A protein surface that mixes hydrophobic side chains with charged and polar ones poses a double problem. A binder has to cover the nonpolar parts closely, while leaving each polar group either in water or with a suitable partner. The site considered here, on salivary C-type lectin 2 from Aedini mosquitoes, is such a surface, formed by a helix and neighbouring loops.

Target sequence: MKLLLSFALLGLVACQEKCDSQNKYCFPNEVATWTGAVEYCLKNGWKLAVVNSEAKQMKIEGLAKNLPEFKNGKVELWIGASDQTKEGHFVWIANGQPIEYANWLPGKPDNKDGKEHCVHLWYEKAKKLNWGWNDVVCTSKRRFVCERKKK

The starting binder had 68 residues and met the site with two helices and the loop between them.

Starting sequence: QNYDEYDRRLEPALSLLRKVLFKEKLGYVPEIDPADFMTPEERAEAEAHFQAVEKRIKAGVAEKRAAQ

This is the structural model for those sequences.
Amino acid sequence: MKLLLSFALLGLVACQEKCDSQNKYCFPNEVATWTGAVEYCLKNGWKLAVVNSEAKQMKIEGLAKNLPEFKNGKVELWIGASDQTKEGHFVWIANGQPIEYANWLPGKPDNKDGKEHCVHLWYEKAKKLNWGWNDVVCTSKRRFVCERKKK
Amino acid sequence: QNYDEYDRRLEPALSLLRKVLFKEKLGYVPEIDPADFMTPEERAEAEAHFQAVEKRIKAGVAEKRAAQ
Repeated sequence: MKLLLSFALLGLVACQEKCDSQNKYCFPNEVATWTGAVEYCLKNGWKLAVVNSEAKQMKIEGLAKNLPEFKNGKVELWIGASDQTKEGHFVWIANGQPIEYANWLPGKPDNKDGKEHCVHLWYEKAKKLNWGWNDVVCTSKRRFVCERKKK
Repeated sequence: QNYDEYDRRLEPALSLLRKVLFKEKLGYVPEIDPADFMTPEERAEAEAHFQAVEKRIKAGVAEKRAAQ
């Protein structure tokens, strides 16, 4: 049964698609491939997050702890970095700038099987993974974080 | 200012996204134009796919501006 014909019905739908005006970041209640996440953020006037400083990393971590996935002990979030345009050279899709700040998990990126080109944040309590970056297959689906465009 | 500024901010991301979507068709990321690694049919499909994505993005941005 579908109630999606009436978007005026529920503030819940609006909350799922809106970034908090007090926060630079939003976490749409949706999973997507990496390119699907890029598109979702861009069409809403945002961008897949450019996590180019520790301050941004810490802010995203803090906000992500409010996600139900965190309470379940595992959060995987696409961020806007990929080496698809030049293997081994990660850039931010939103602006083409190379990664300088990085928070890679130990031993990452490892480009497993030559197919891991897109970056996600990975928290997993059982594995003691604490929001480090990992390269993964870009066509897998997970949640993602959008960032408001800078001035 | 509003909609021209949005278009200019999108261009770098759309250019890179086009390359990424083409790479998805090839299965790797060449350092040169991927056209040498595609049949004409594959290139036409990749181009059509990117154009559909670009159209959705620009429509969404326009809708957001109109809702201001």

All structures and changes in binding described here were computed, and none was measured. Each design introduced one or more substitutions into the running best binder, which at first was the starting sequence.

The E31K design was classified as strongly affinity-reducing in the predictions. Glu31, in the binder's loop, had only grazed target Lys86, and with lysine there the binder could not be placed reliably. Turning a negative charge positive beside a target lysine may have introduced repulsion, which can act without close contact.

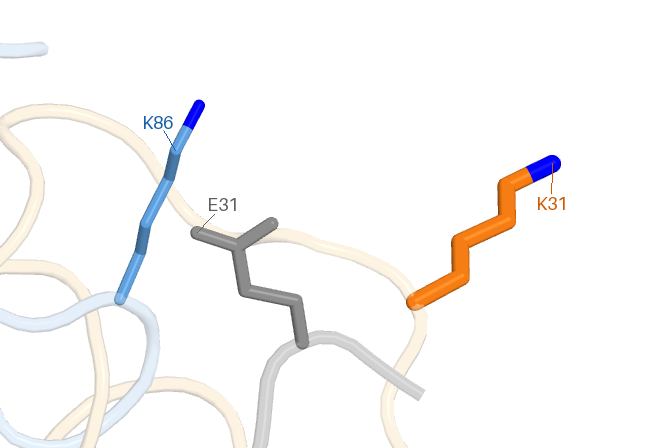
E31K laid onto the earlier pose, with the old side chain in gray, the new one in orange and target Lys86 in blue. Throughout, dashed lines are the polar contacts of just the one model drawn; the text counts only contacts that most of the models share.

Modeling suggested that, upon G60Q+K64T, the binder lost much of its affinity for the target. In its second helix, Gly60 had lightly touched target Lys43, and Lys64 had rested against target Asn44. The variant gave no dependable complex. Added bulk at position 60 or a shorter, branched side chain at 64 could each have been responsible.

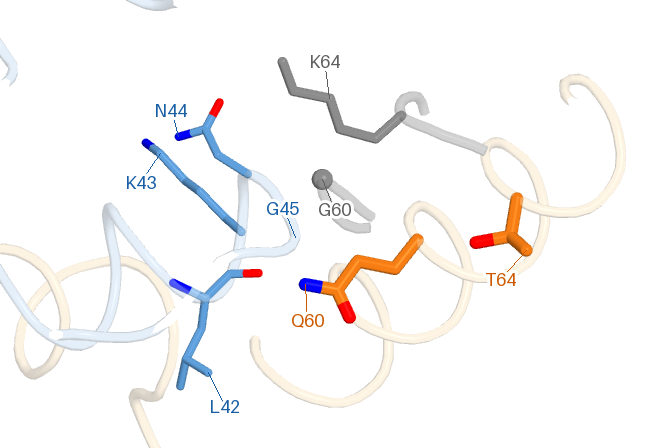
G60Q+K64T laid onto the earlier pose, beside target Leu42, Lys43, Asn44 and Gly45.

In the K64Q design, predicted recognition of the target was far poorer than in the running best. Binder Lys64 had lain against target Asn44, and replacing it alone was enough to leave the binding mode uncertain. Glutamine is polar and fairly long, so lysine's extra reach or its charge may have mattered.

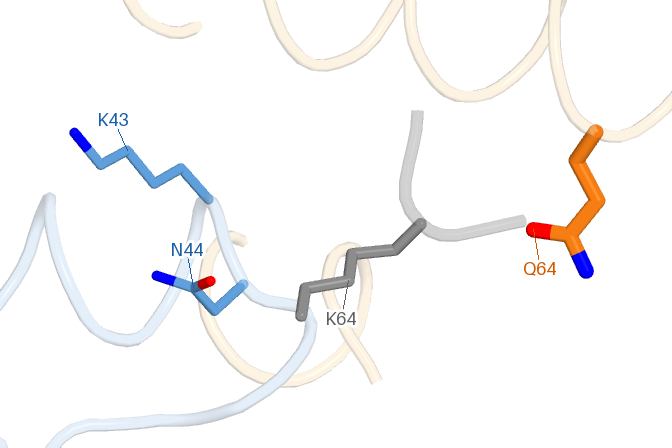
K64Q laid onto the earlier pose, beside target Lys43 and Asn44.

Design L17Y behaved in the calculations as a severely compromised binder. Leu17, in the binder's first helix, had packed against target Thr35 and Val38, whereas tyrosine yielded no trustworthy arrangement. A rigid ring ending in a hydroxyl probably fitted poorly where a compact aliphatic group had met the target helix.

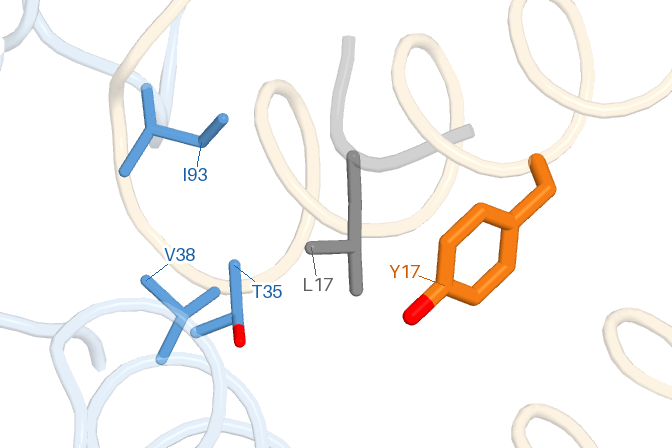
L17Y laid onto the earlier pose, with target Thr35, Val38 and Ile93.

Our calculations indicated that K19A strongly disfavored complex formation. Lys19, in the binder's first helix, had leaned on target Thr85, and the alanine variant had no well-defined placement. The methylene groups of lysine offer packing surface, and trimming them away may have removed support from this target loop.

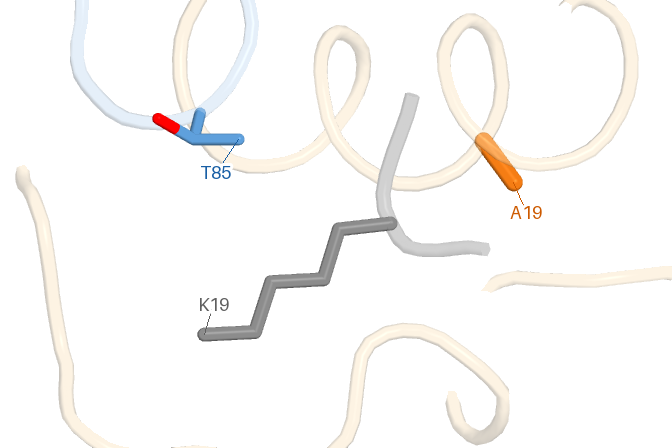
K19A laid onto the earlier pose, next to target Thr85.

In the I32G design, predicted binding was far stronger than in the running best. Neither isoleucine nor glycine at this binder loop position made a lasting contact with the target. Elsewhere, binder Glu24 gained packing against target Thr35, and binder Lys64 gained a hydrogen bond to the backbone of target Asn44. Glycine permits backbone angles that isoleucine cannot easily adopt, so the loop may have let both helices settle better. This design became the running best.

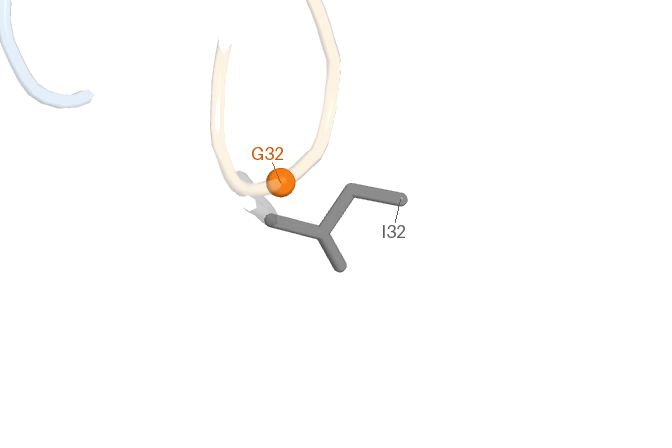
I32G, with no target residue near enough to be drawn.

The predictions classed L21N+E24S as affinity-reducing. In the binder's first helix, Leu21 and Glu24 had both packed against target Thr35, and Glu24 had also hydrogen-bonded to it. Neither replacement held a steady contact, and binder Leu17 lost its contact with that threonine too. Although other contacts came and went, uncovering target Thr35 was a plausible cause, with the share of each substitution unknown.

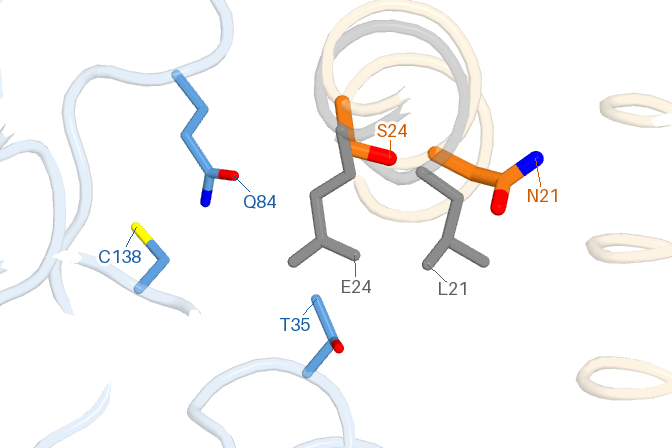
L21N+E24S, with target Thr35, Gln84 and Cys138.

Modeling suggested that, upon Y6D, the binder roughly retained its affinity. Tyr6, early in the first helix, had lain against target Lys149, while aspartate found no regular partner. The hydrogen bond from binder Glu24 to target Thr35 also disappeared. Neither interaction seemed essential, and the running best stayed unchanged.

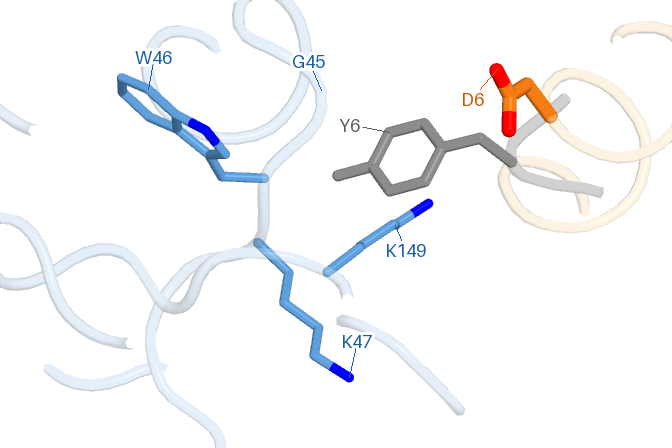
Y6D, with target Gly45, Trp46, Lys47 and Lys149.

In the Y6H design, computed recognition of the target was about equal to that of the running best. Histidine likewise gave up the packing of binder Tyr6 against target Lys149, again suggesting that the tyrosine ring contributed little. The substitution was not kept.

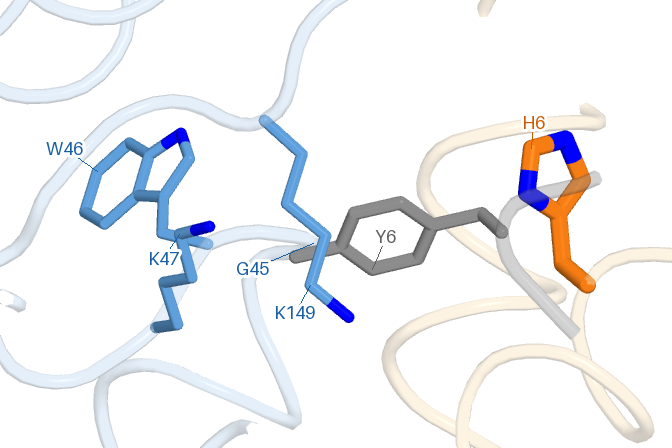
Y6H, with target Gly45, Trp46, Lys47 and Lys149.

Design Y6D+P12E behaved as an improved binder in the predictions and became the running best. This time binder Asp6 formed a salt bridge with target Lys149. Binder Pro12 had brushed target Ala94, whereas Glu12 made no persistent contact, and binder Lys64 shifted its hydrogen bond from the backbone of target Asn44 to the side chain. Since Y6D alone had been neutral, the gain appeared to need P12E, by itself or together with Asp6. Proline lacks the amide hydrogen used in helical hydrogen bonds, so removing it may have steadied the first helix and positioned the aspartate.

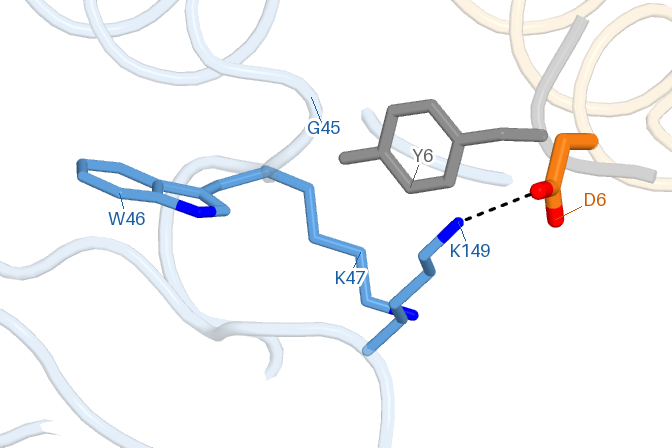
The Y6D substitution of Y6D+P12E, with target Gly45, Trp46, Lys47 and Lys149.

Our calculations indicated that A13I+E24M was roughly neutral toward complex formation. In the binder's first helix, Ile13 touched target Leu42 and Ala94, just as alanine had. Binder Met24 gave up the hydrogen bond to target Thr35 but packed against target Thr35, Gln84 and Cys138. Contacts lost at binder Lys23, Ile57 and Lys64 may have offset that broader packing, and the pair was not carried forward.

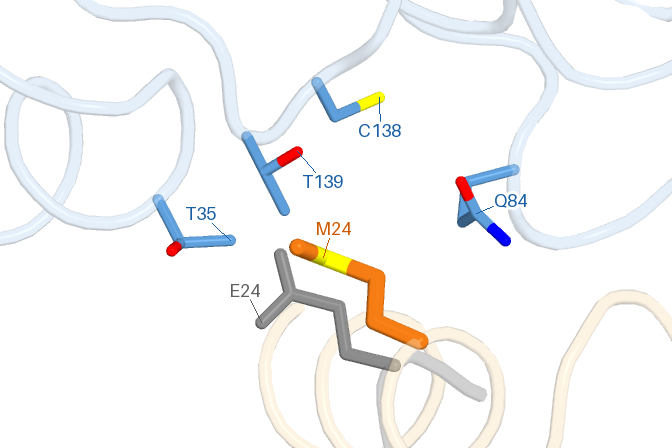
The E24M substitution of A13I+E24M, with target Thr35, Gln84, Cys138 and Thr139.

In the D6E+R9K design, modelled binding was about as strong as in the running best. Binder Glu6 preserved the salt bridge to target Lys149 and added packing against it, while binder Lys9, like the arginine before it, only skimmed target Ala94. Both substitutions conserved charge, which probably explained the similar result. Neither was retained.

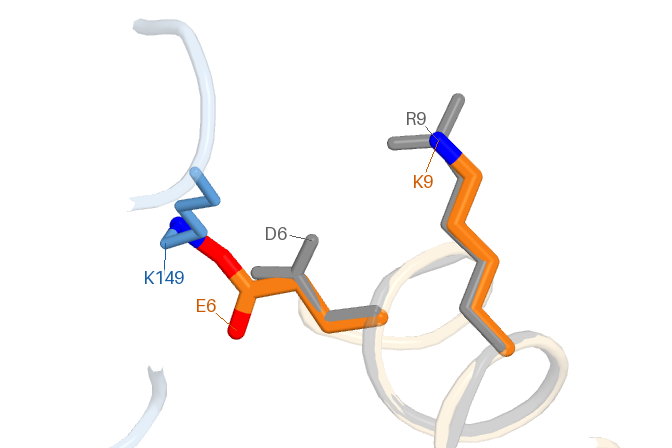
D6E+R9K, with target Lys149.

For K23R, the predicted classification was affinity-neutral. Lys23, late in the binder's first helix, had packed against target Gln84 and Thr85 and hydrogen-bonded to their backbones. Arginine kept both interactions with target Gln84 and exchanged those with Thr85 for a hydrogen bond to target His117, while binder Glu24 lost its hydrogen bond to target Thr35. The trade appeared even, and the running best stood.

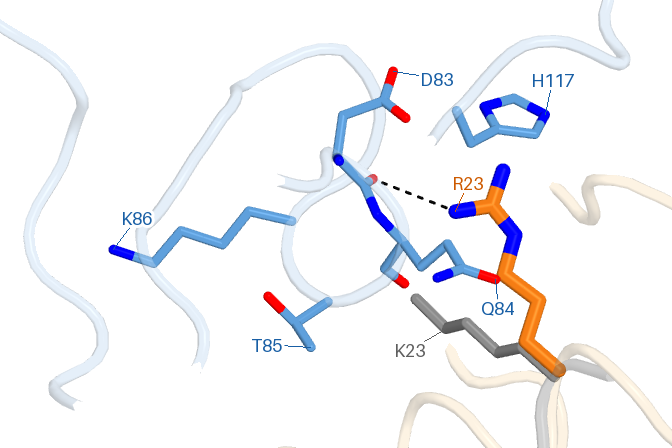
K23R, with target Asp83, Gln84, Thr85, Lys86 and His117.

Modeling suggested that, upon L17F+G60Y, the binder lost affinity for the target. It also sat in a different pose. Binder Phe17 reached target Trp34 as well as Thr35 and Val38. Binder Tyr60, replacing a glycine that had scarcely met target Lys43, hydrogen-bonded to target Lys47 and packed against it and Lys149. One or both rings may have displaced the binder, so new local contacts did not amount to a better interface.

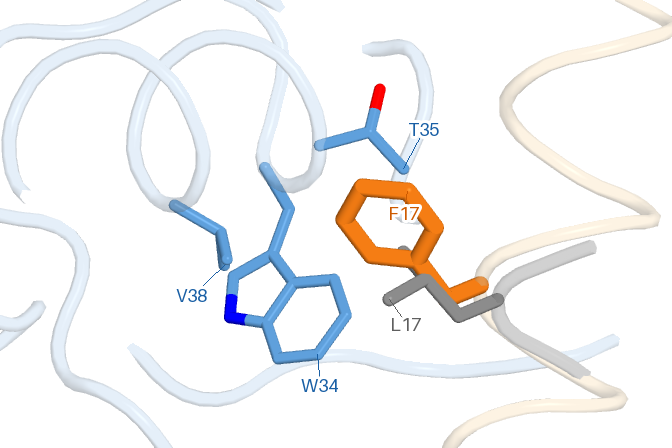
The L17F substitution of L17F+G60Y, with the old binder laid onto the new pose beside target Trp34, Thr35 and Val38.

In the L17D design, predicted recognition was far poorer than in the running best. Binder Leu17 had covered target Thr35 and Val38, and no reliable complex emerged with aspartate. Burying a carboxylate against that largely nonpolar surface would cost it its water without supplying a countercharge, a likely reason for the loss.

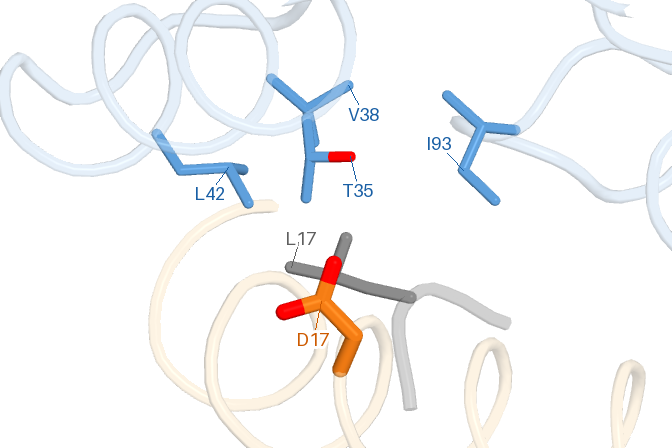
L17D, with target Thr35, Val38, Leu42 and Ile93.

Design L17W+V61G behaved as a badly compromised binder in the modeling, with no convincing placement on the target. Binder Leu17 had met target Thr35 and Val38, while Val61, in the second helix, had packed against target Lys43 and shared a backbone-to-backbone hydrogen bond with it. Tryptophan may have been too large, consistent with the other aromatic designs at position 17. However, glycine also removes packing and tends to loosen helices, so the cause remained unresolved.

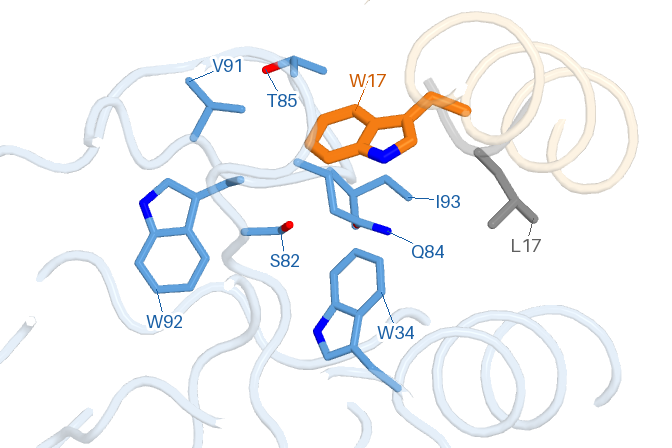
The L17W substitution of L17W+V61G, with target residues including Trp34, Gln84, Trp92 and Ile93.

Our calculations indicated that L16W neither clearly favored nor disfavored complex formation. Leu16, in the binder's first helix, had rested on target Ile93, and tryptophan extended that contact to target Thr85, Asn95 and Gly96. Binder Val29 exchanged target His117 for Lys86, and binder Glu24 lost its hydrogen bond to target Thr35. There seemed to be room for a large ring here but no net reward, and leucine stayed.

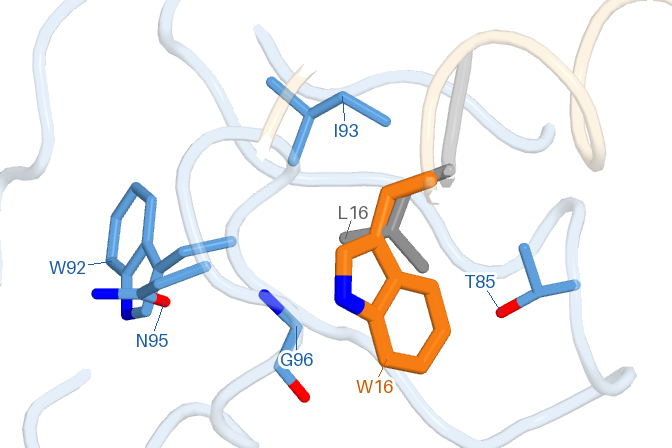
L16W, with target Thr85, Trp92, Ile93, Asn95 and Gly96.

In the K23T design, binding was predicted to be stronger than in the running best, which it replaced. Binder Thr23 kept the hydrogen bond to the backbone of target Gln84 and shed lysine's other contacts. Binder Lys19 gained packing against target Thr85, as did binder Val29 against target Lys86, although binder Glu24 lost its hydrogen bond to target Thr35. A short polar side chain may have let its neighbours approach this target loop more easily than either lysine or arginine did.

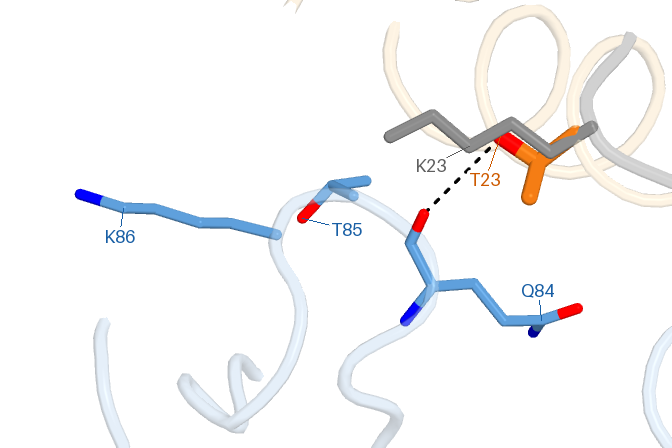
K23T, with target Gln84, Thr85 and Lys86.

The E24M+I57E design was computed to be strongly affinity-reducing, and its position on the target could not be established. Binder Glu24 had by now only glancing contact with target Thr35, Gln84 and Cys138, whereas Ile57, in the second helix, had nestled against target Glu39, Leu42 and Lys43. Suspicion fell on I57E, which put a negative charge in place of hydrophobic packing near a target glutamate. E24M had also been tolerated earlier, though in a different sequence, and neither substitution was tested alone.

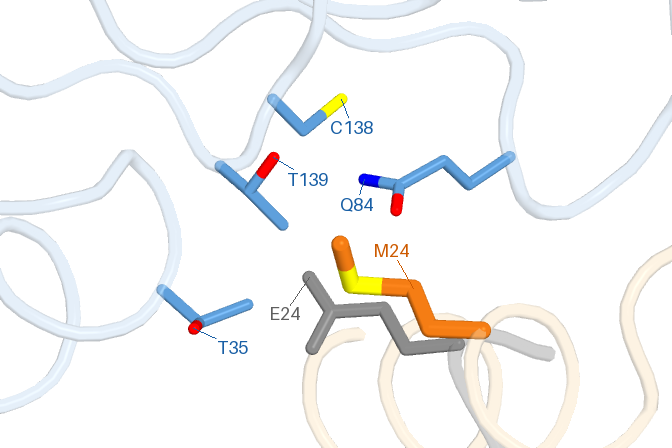
The E24M substitution of E24M+I57E laid onto the earlier pose, with target Thr35, Gln84, Cys138 and Thr139.

The best design overall carried Y6D+P12E+K23T+I32G. It was predicted to bind far better than the starting sequence, and its interface was modelled with confidence.

Final sequence: QNYDEDDRRLEEALSLLRKVLFTEKLGYVPEGDPADFMTPEERAEAEAHFQAVEKRIKAGVAEKRAAQ

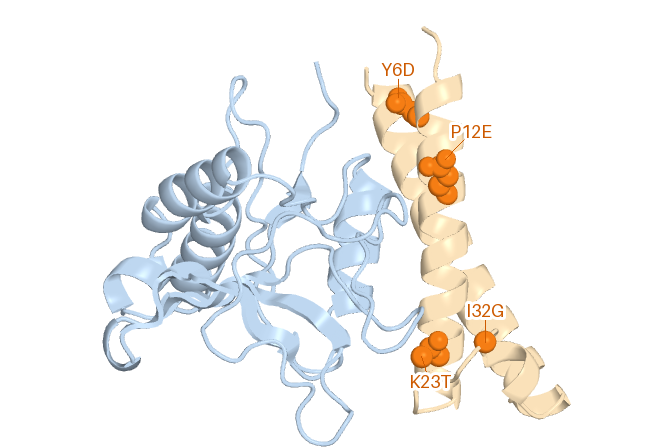
The whole final complex, with the target in pale blue, the binder in pale orange and the side chains that differ from the start as orange spheres.

Taken together, the predictions favored a binder that laid compact aliphatic side chains along the target helix. Binder Leu10 and Ala13 met target Leu42, Leu17 met target Val38, Leu21 met target Thr35, and Val53, Ile57 and Val61 covered target Glu39, Leu42 and Lys43 between them. Binder Leu16, Lys19, Val20 and Val29 extended the packing onto the target loops, and Lys64 lay against target Asn44. Polar anchors surrounded this surface: an acidic residue at binder position 6 paired with target Lys149, binder Arg56 paired with target Glu39, and binder Thr23 and the backbone of Val61 hydrogen-bonded to the target backbone. Several of these positions were never varied, so their roles rested on the modelled structure alone.

The predictions also favored glycine at binder position 32, a short polar side chain at 23, and glutamate in place of proline at 12 alongside Asp6. Extra bulk at positions 13, 16 and 24 brought no net benefit. They argued against aspartate or tyrosine at 17, a positive charge at 31, alanine at 19 and glutamine at 64. With less certainty, because the substitutions came in pairs, they also disfavored other aromatic rings at 17, small polar residues at 21 and 24, an acid at 57, large side chains at 60 and glycine at 61.